Scientist: The target is inorganic pyrophosphatase: MPKDNLISQLPAGKNPPFEINCVVEIPKGSSNKYEYDEVIKAFKLDRALYEAVFYPAEYGFIPQTFNKQDDDPLDIMVLSTFPTFPGCLVACRPIGVLRLIDSGEEDNKIIAVSANDPRFEEIRELDDLSIHAKKEIKNFFENYAELQTEKKIKIEGWSGKDKAHEIIRKAIEDYQKKK

The starting design is a 94-residue minibinder: QTFRERLEEAAADPINGQQRVLEAVQQEAADILARYLAIDNVSRDDLRRYFDEQQAVLDEAMAFAREQGFAEALEELQYMERYLRDMAEQVLSQ

In silico complex, binder last:
């Protein structure tokens, strides 16, 4: 039974799947893995990353979405210039998907840019990012859990904006069915 | 200590005053969020109060930034206000 709290009232976006919202959990540059905990209704530190790495962008979830693979809202990474804070709301434009397998289960990451950061106005698809930017994102996900002996991360590849939109629509539909 | 007093303390930094003001605004916004996150079965009145409180912070911060001549902070605060208004419309129109 979903509880009617502030976060559950936030829509998935102004114009999903094209313009969506991210509830930030982990700000750009953080080595602390913050997570929203629905039971205590707060952002709490899950752990510090075991690796000497930092999140390369804002990371969080899309409100009012449901990912059947992990029973959580859909994950999203938002490229922007400056870090925010846990709980901050950011308007985003999806540009693609990093497809990965986490310990045998699909764990796709929506990749987006901040909708209102002028430095990203011309970034509309993954191919608009530099090759190095894509390598940094991929490298982060390959390595951020390497010292956790029980985790095996395998990068399956990149998919474009249309695939991101498809995944988002499905997650919104699945949220409504669960509701 | 009032939010205005925290803005004044932030602005006193001769090198980083604008950034410190934005940090004070972010902290105030986070404190408001934490209070409203704790509410079970949030009502429409609770949501309206949440958005009103967040708007009041931005209104005061923008007025303060104008007084200080903090053009870069003001630009960022105006962006934050537009996004807050759009979010409030989405939430309260449902």
């Amino acid at each position: 039974m979903p509880k009617d709290n502030l976060i559950s009232q936030l829509p998935a976006g102004k114009n999903p799947p094209f313009e969506i919202n991210c509830v930030v959990e982990i700000p750009k540059g953080s080595s602390n893995k913050y997570e929203y905990d629905e039971v205590i209704k707060a952002f709490k530190l899950d752990r510090a990353l075991y690796e000497a790495v930092f999140y390369p962008a804002e990371y969080g979830f899309i409100p009012q979405t449901f990912n059947k693979q992990d029973d959580d809202p859909l994950d999203i990474m938002v490229l922007s210039t400056f870090p925010t804070f846990p709980g901050c709301l950011v308007a985003c434009r999806p540009i693609g998907v990093l497809r990965l397998i986490d310990s045998g289960e699909e764990d796709n990451k929506i990749i987006a840019v901040s909708a209102n950061d002028p430095r990203f106005e011309e970034i509309r698809e993954l191919d608009d990012l530099s090759i190095h930017a894509k390598k940094e994102i991929k490298n982060f996900f390959e390595n951020y859990a390497e010292l956790q002996t029980e985790k095996k991360i395998k990068i399956e590849g990149w998919s474009g904006k249309d695939k991101a939109h498809e995944i988002i629509r499905k997650a919104i539909e699945d949220y409504q069915k669960k509701k | 200590q009032t939010f205005r007093e925290r803005l004044e303390e932030a602005a006193a930094d001769p090198i980083n005053g604008q950034q410190r003001v934005l940090e004070a605004v972010q902290q105030e916004a986070a404190d408001i969020l934490a209070r409203y996150l704790a509410i079970d079965n949030v009502s429409r009145d609770d949501l309206r109060r949440y958005f009103d409180e967040q708007q009041a912070v931005l209104d005061e911060a923008m007025a303060f930034a104008r007084e200080q001549g903090f053009a870069e902070a003001l630009e960022e605060l105006q962006y934050m206000e537009r996004y807050l208004r759009d979010m409030a419309e989405q939430v309260l129109s449902q």

How does it sit?

Colleague: Its second helix lies against target Ile7, Phe43 and Phe85, and its fourth against Lys14, Asn21 and the strand around Leu89. A binder loop pairs backbones with target Asp4. Every structure here, and every verdict on whether binding rises, falls or holds, is computed rather than measured.

Scientist: Binder Leu33 touches target Gly87, Asn41 bonds to Asp4, and Gln90 contacts Pro11 and Lys14. Would L33R, N41Y and Q90Y together disrupt binding?

Colleague: Yes, severely, the prediction says. No reliable pose emerges. A charge at a nonpolar contact may be costly, but any of the three could be responsible.

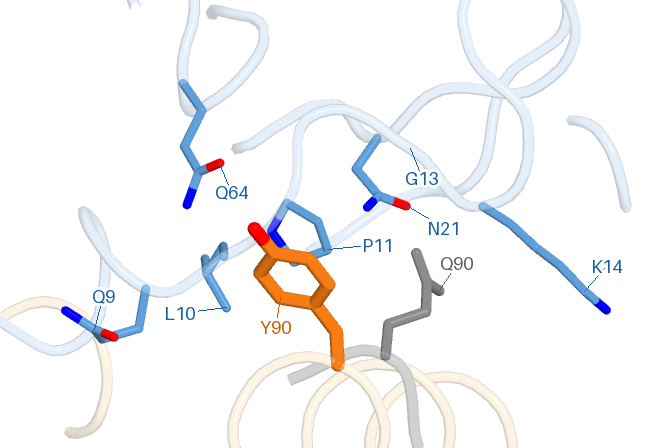
Q90Y near target Pro11 and Lys14, with the old side chain gray, the new one orange and target residues blue. Here and below, any dashes link polar atoms that lie close in one sampled model; some don't hold up in repeat predictions, and the text doesn't count them.

Scientist: Binder Ile15, Ala56 and Arg82 make no lasting target contact. Which way do I15G, A56R and R82A shift affinity?

Colleague: Predicted affinity drops steeply, with no convincing pose. Contacts don't explain it; perhaps the binder's own fold suffers.

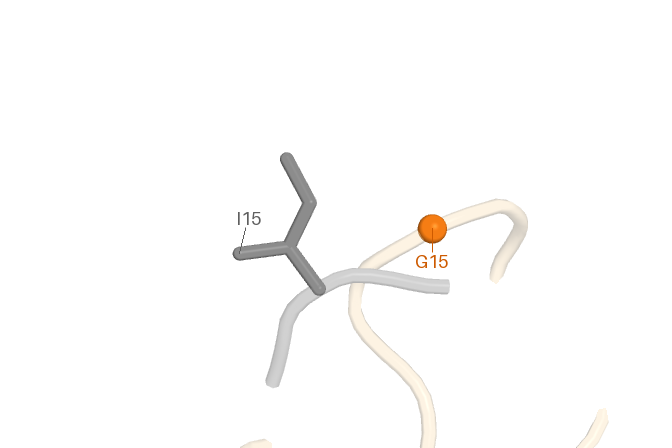
I15G, with no target residue close enough to show.

Scientist: Binder Leu47 touches target Gln9, while Tyr83 bonds to Asn21 and lies along Leu89 to Ala91. With L47Y and Y83W, gain, loss or no change?

Colleague: A large predicted loss, and the binder finds no dependable placement. Both replacements add bulk, so crowding is plausible.

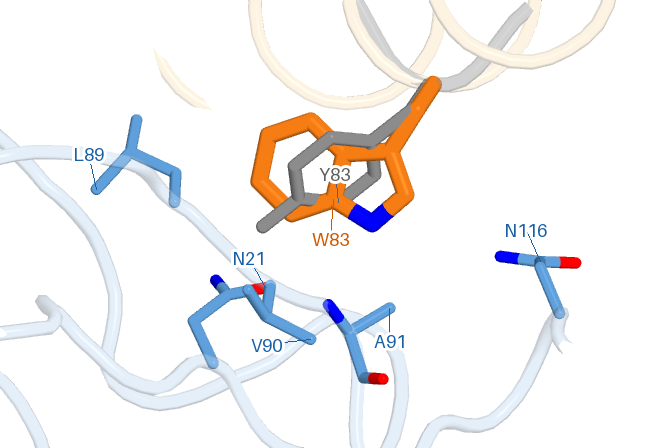
Y83W near target Asn21, Leu89 and Val90.

Scientist: Binder Ala29 has no regular contact, and Met87 rests on target Asn21 and Leu89. Can A29L with M87Q out-bind the start?

Colleague: Yes, it is predicted to, and it becomes the working design. Leu29 reaches target Phe85, and Gln87 lies against Leu10 and Leu89. Leucine may cover the aromatic ring better than alanine could, though neither replacement is tested alone.

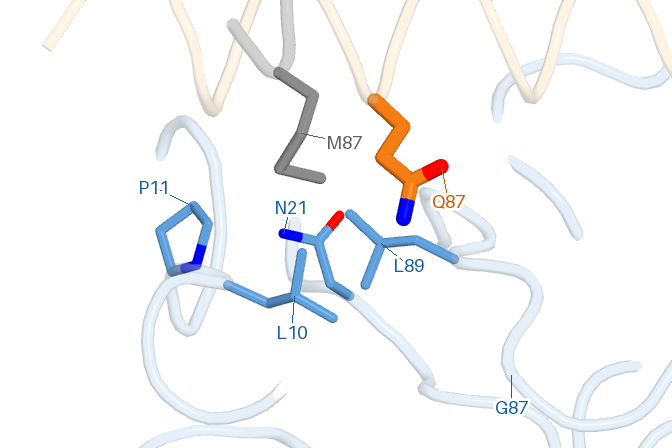
M87Q beside target Leu10, Asn21 and Leu89.

Scientist: Binder Tyr50 leans on target Leu6. Would Y50D strengthen the grip?

Colleague: No, the modelled grip weakens drastically, leaving no credible pose. A short, charged aspartate probably cannot replace a ring against that leucine.

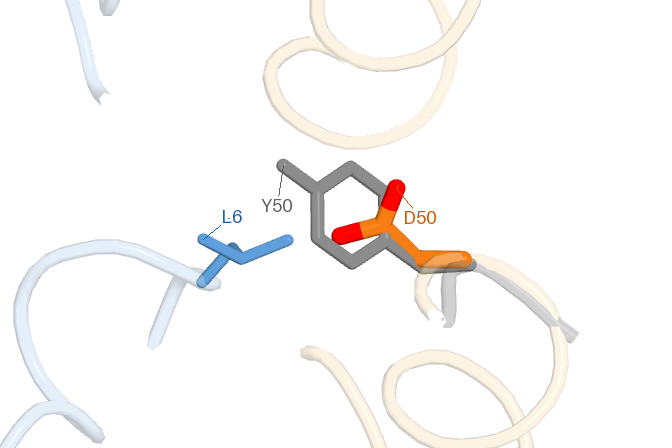
Y50D near target Leu6.

Scientist: In the working design, binder Tyr83 touches target Thr84, Cys88, Val90 and Asn116, and bonds to Ser114. Would you keep Y83Q or drop it?

Colleague: Keep it; predicted binding improves, so it joins the working design. Gln83 retains only Thr84 and Cys88, but binder Gln27 gains a hydrogen bond to target Tyr34, and Ala30 meets Pro86. The slimmer side chain may let the helices settle better.

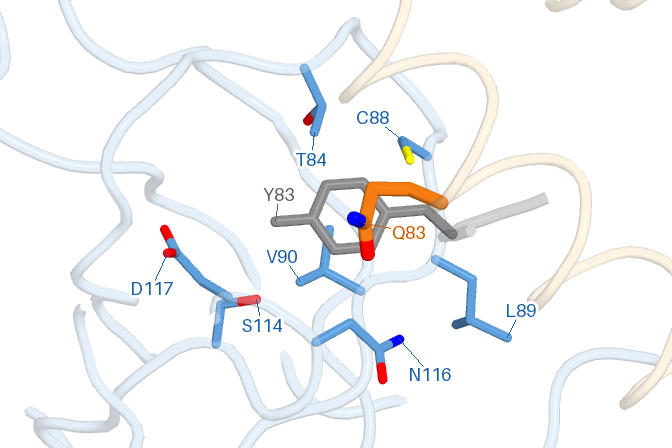
Y83Q beside target Thr84, Cys88 and Ser114.

Scientist: Binder Leu37 nestles among target Leu6, Ile7, Ala42 and Phe43, and Gln83 has those two contacts. Would L37F with Q83W disrupt binding?

Colleague: Yes, badly, in the prediction, which yields no trustworthy pose. Both variants with Trp83 fare poorly, suggesting limited room, although each carries another enlargement.

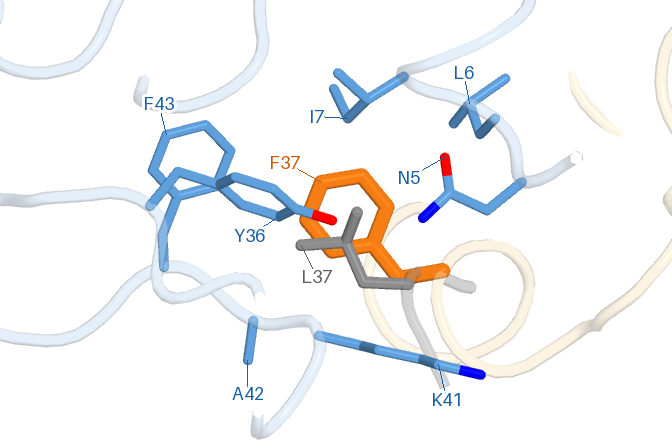
L37F near target Leu6, Ile7 and Phe43.

Scientist: Binder Leu33 touches target Phe43, Pro86 and Gly87, Asn41 grazes Lys3 and Asp4, and Met80 covers Thr84 and Phe85. Where do L33F, N41H and M80N send affinity?

Colleague: Upward, by prediction, and all three enter the working design. Phe33 spans target Leu6, Ile7, Pro86 and Gly87, while His41 only brushes Asp4. Asn80 keeps methionine's partners and adds a hydrogen bond to the Pro83 backbone. The broader nonpolar cover and the new bond could both help.

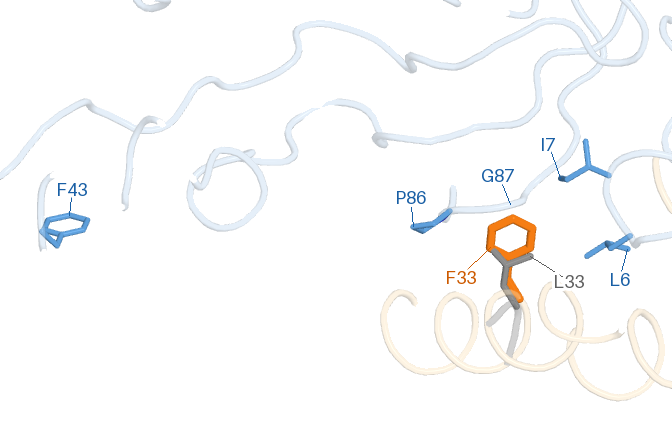
L33F among target Leu6, Ile7, Pro86 and Gly87.

Scientist: Binder Leu37 now rests on target Ile7, and Val91 skims Gln9 to Pro11 and Leu89. Gain, loss or no change for L37I with V91Y?

Colleague: A predicted loss. Ile37 adds target Asn5, and Tyr91 bonds to the Leu6 backbone and touches Gln9 and Leu10. However, binder Gln26, Leu47 and Asn80 each lose a contact, so the local gains may unsettle the wider fit.

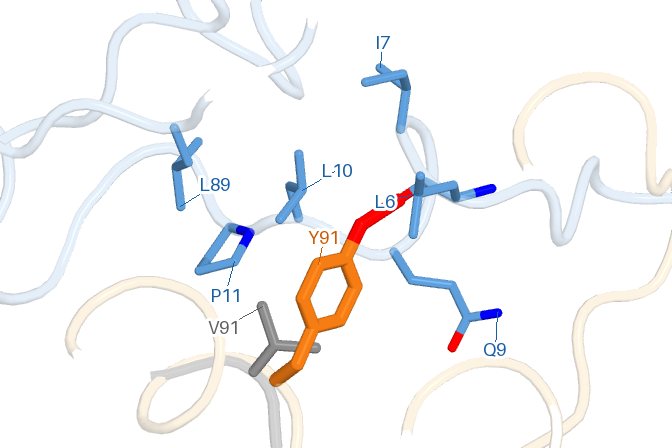
V91Y beside target Leu6, Gln9 and Leu10.

Scientist: Binder Tyr36 hardly reaches target Leu6. Can Y36F out-bind the working design?

Colleague: No, it is a computed tie, so Tyr36 stays. Phenylalanine is equally peripheral, and the hydroxyl seems to contribute little.

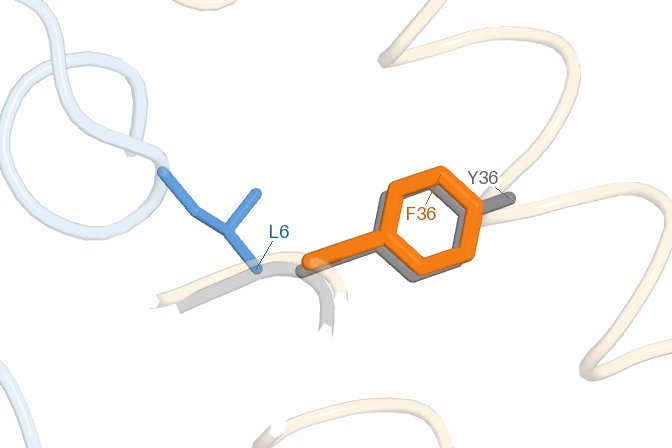
Y36F near target Leu6.

Scientist: Binder Val42 pairs backbones with target Asp4 and touches Asn5 and Leu6. Gln87 lies on Leu89 and bonds to its backbone. Would V42I with Q87F strengthen the grip?

Colleague: No, the predicted grip is far weaker. Ile42 adds target Gln9, and Phe87 spreads over Leu89 to Ala91 but cannot make glutamine's hydrogen bond. The pose shifts, and binder Gln26 loses its bond to Thr84. The ring may be displacing the binder.

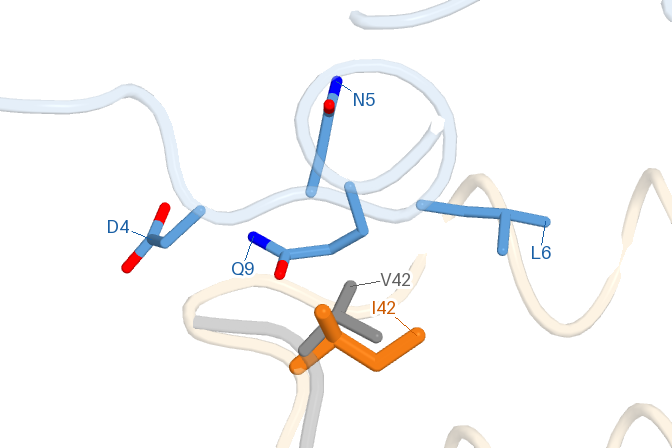
V42I beside target Asp4, Asn5, Leu6 and Gln9.

Scientist: Binder Leu37 touches target Ile7, and Asn80 contacts Pro83, Thr84 and Phe85. Keep or drop L37V with N80W?

Colleague: Drop it; predicted binding suffers. Yet Val37 touches more target residues, including Tyr36 and Phe43, and Trp80 preserves asparagine's contacts. Binder Phe33 does leave target Pro86, but the contacts give no clear explanation.

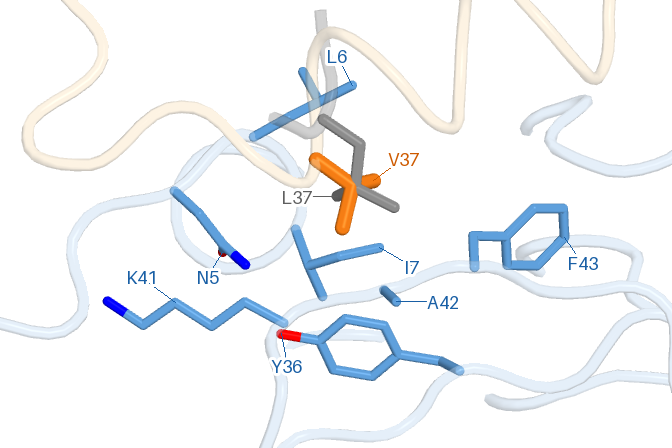
L37V among target Ile7, Tyr36 and Phe43.

Scientist: Binder Tyr79 lies against target Phe82, Thr84 and Asp117, and bonds to Ser114. Would Y79N disrupt binding?

Colleague: Yes, the predicted disruption is large. Asn79 keeps only Phe82, apparently lacking both the ring's surface and the reach to Ser114.

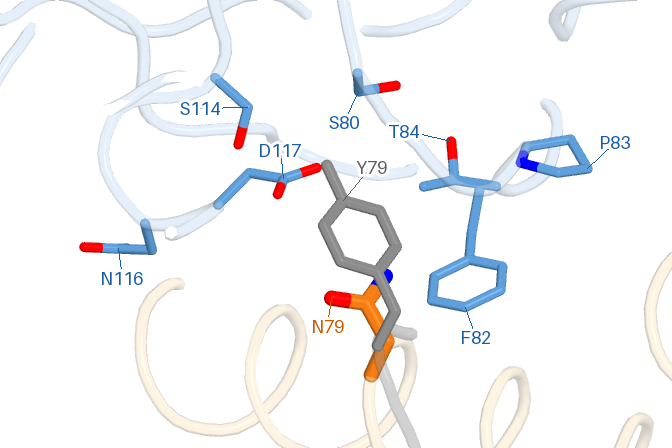
Y79N near target Phe82, Thr84, Ser114 and Asp117.

Scientist: Binder Val42 and Tyr79 sit as described, and Asp86 has a salt bridge to target Lys14 and a bond to Asn116. Which way do V42I, Y79L and D86E move affinity?

Colleague: Sharply downward, in the model. Ile42 loses the backbone pairing, Leu79 merely grazes target Asn116 and Arg119, and Glu86 loses the salt bridge. Given Y79N, removing tyrosine is a likely contributor.

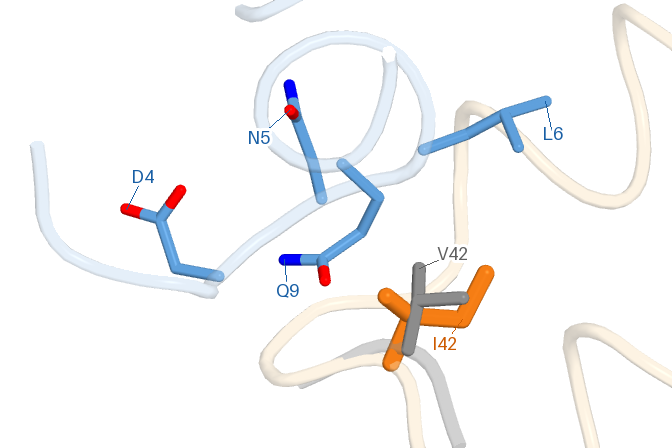
V42I near target Asp4, Asn5 and Leu6.

Scientist: Binder Tyr36 just brushes target Leu6, as His41 does Asp4. Gain, loss or no change with Y36R and H41N?

Colleague: No real predicted change, so the working design stands. Arg36 remains marginal, and Asn41 regains its backbone bond to target Asp4 without evident net benefit. His41 therefore seems dispensable.

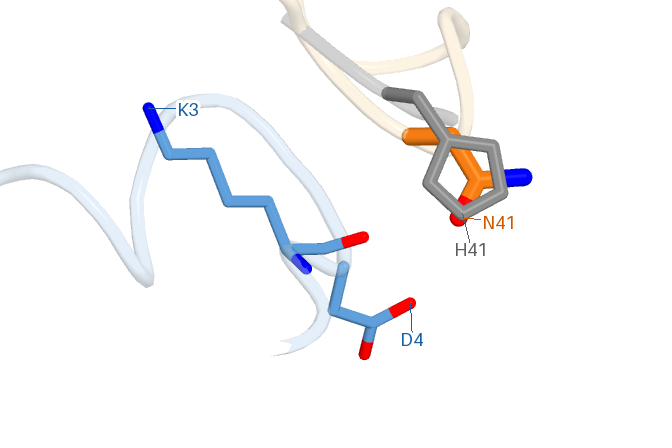
H41N beside target Lys3 and Asp4.

Scientist: Which design is best overall?

Colleague: The one carrying A29L, L33F, N41H, M80N, Y83Q and M87Q, predicted to bind far better than the start, with a confidently modelled interface: QTFRERLEEAAADPINGQQRVLEAVQQELADIFARYLAIDHVSRDDLRRYFDEQQAVLDEAMAFAREQGFAEALEELQYNERQLRDQAEQVLSQ

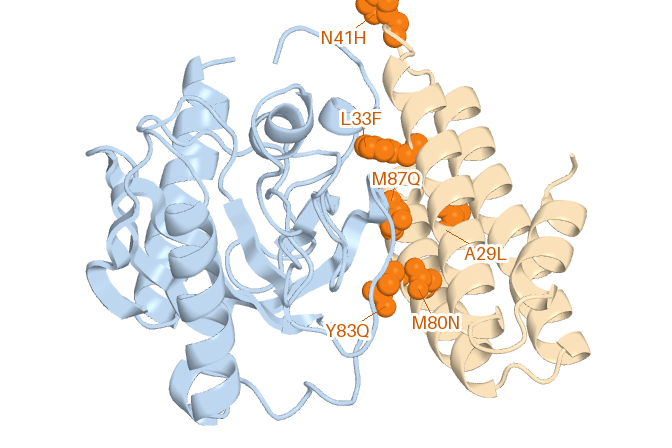
The final complex, with the target pale blue, the binder pale orange and the changed side chains as orange spheres.

Scientist: So what does this target want from a binder?

Colleague: The predictions favor nonpolar cover for the target's Leu6, Ile7, Phe85 and Pro86, supplied by binder Leu29, Phe33, Leu37 and Tyr50. On the fourth helix, they favor tyrosine at 79, reaching target Phe82 and Ser114, and glutamine over tyrosine at 83. The best design also bonds to target backbone through Gln26, Val42, Asn80 and Gln87, and pairs Glu75 and Asp86 with target Arg119 and Lys14. Binder position 36 looks tolerant.

Single replacements argue against aspartate at binder position 50 and asparagine at 79. Combined ones suggest, less firmly, avoiding bulky rings at 83 and 87. Extra contacts alone do not mean better predicted binding.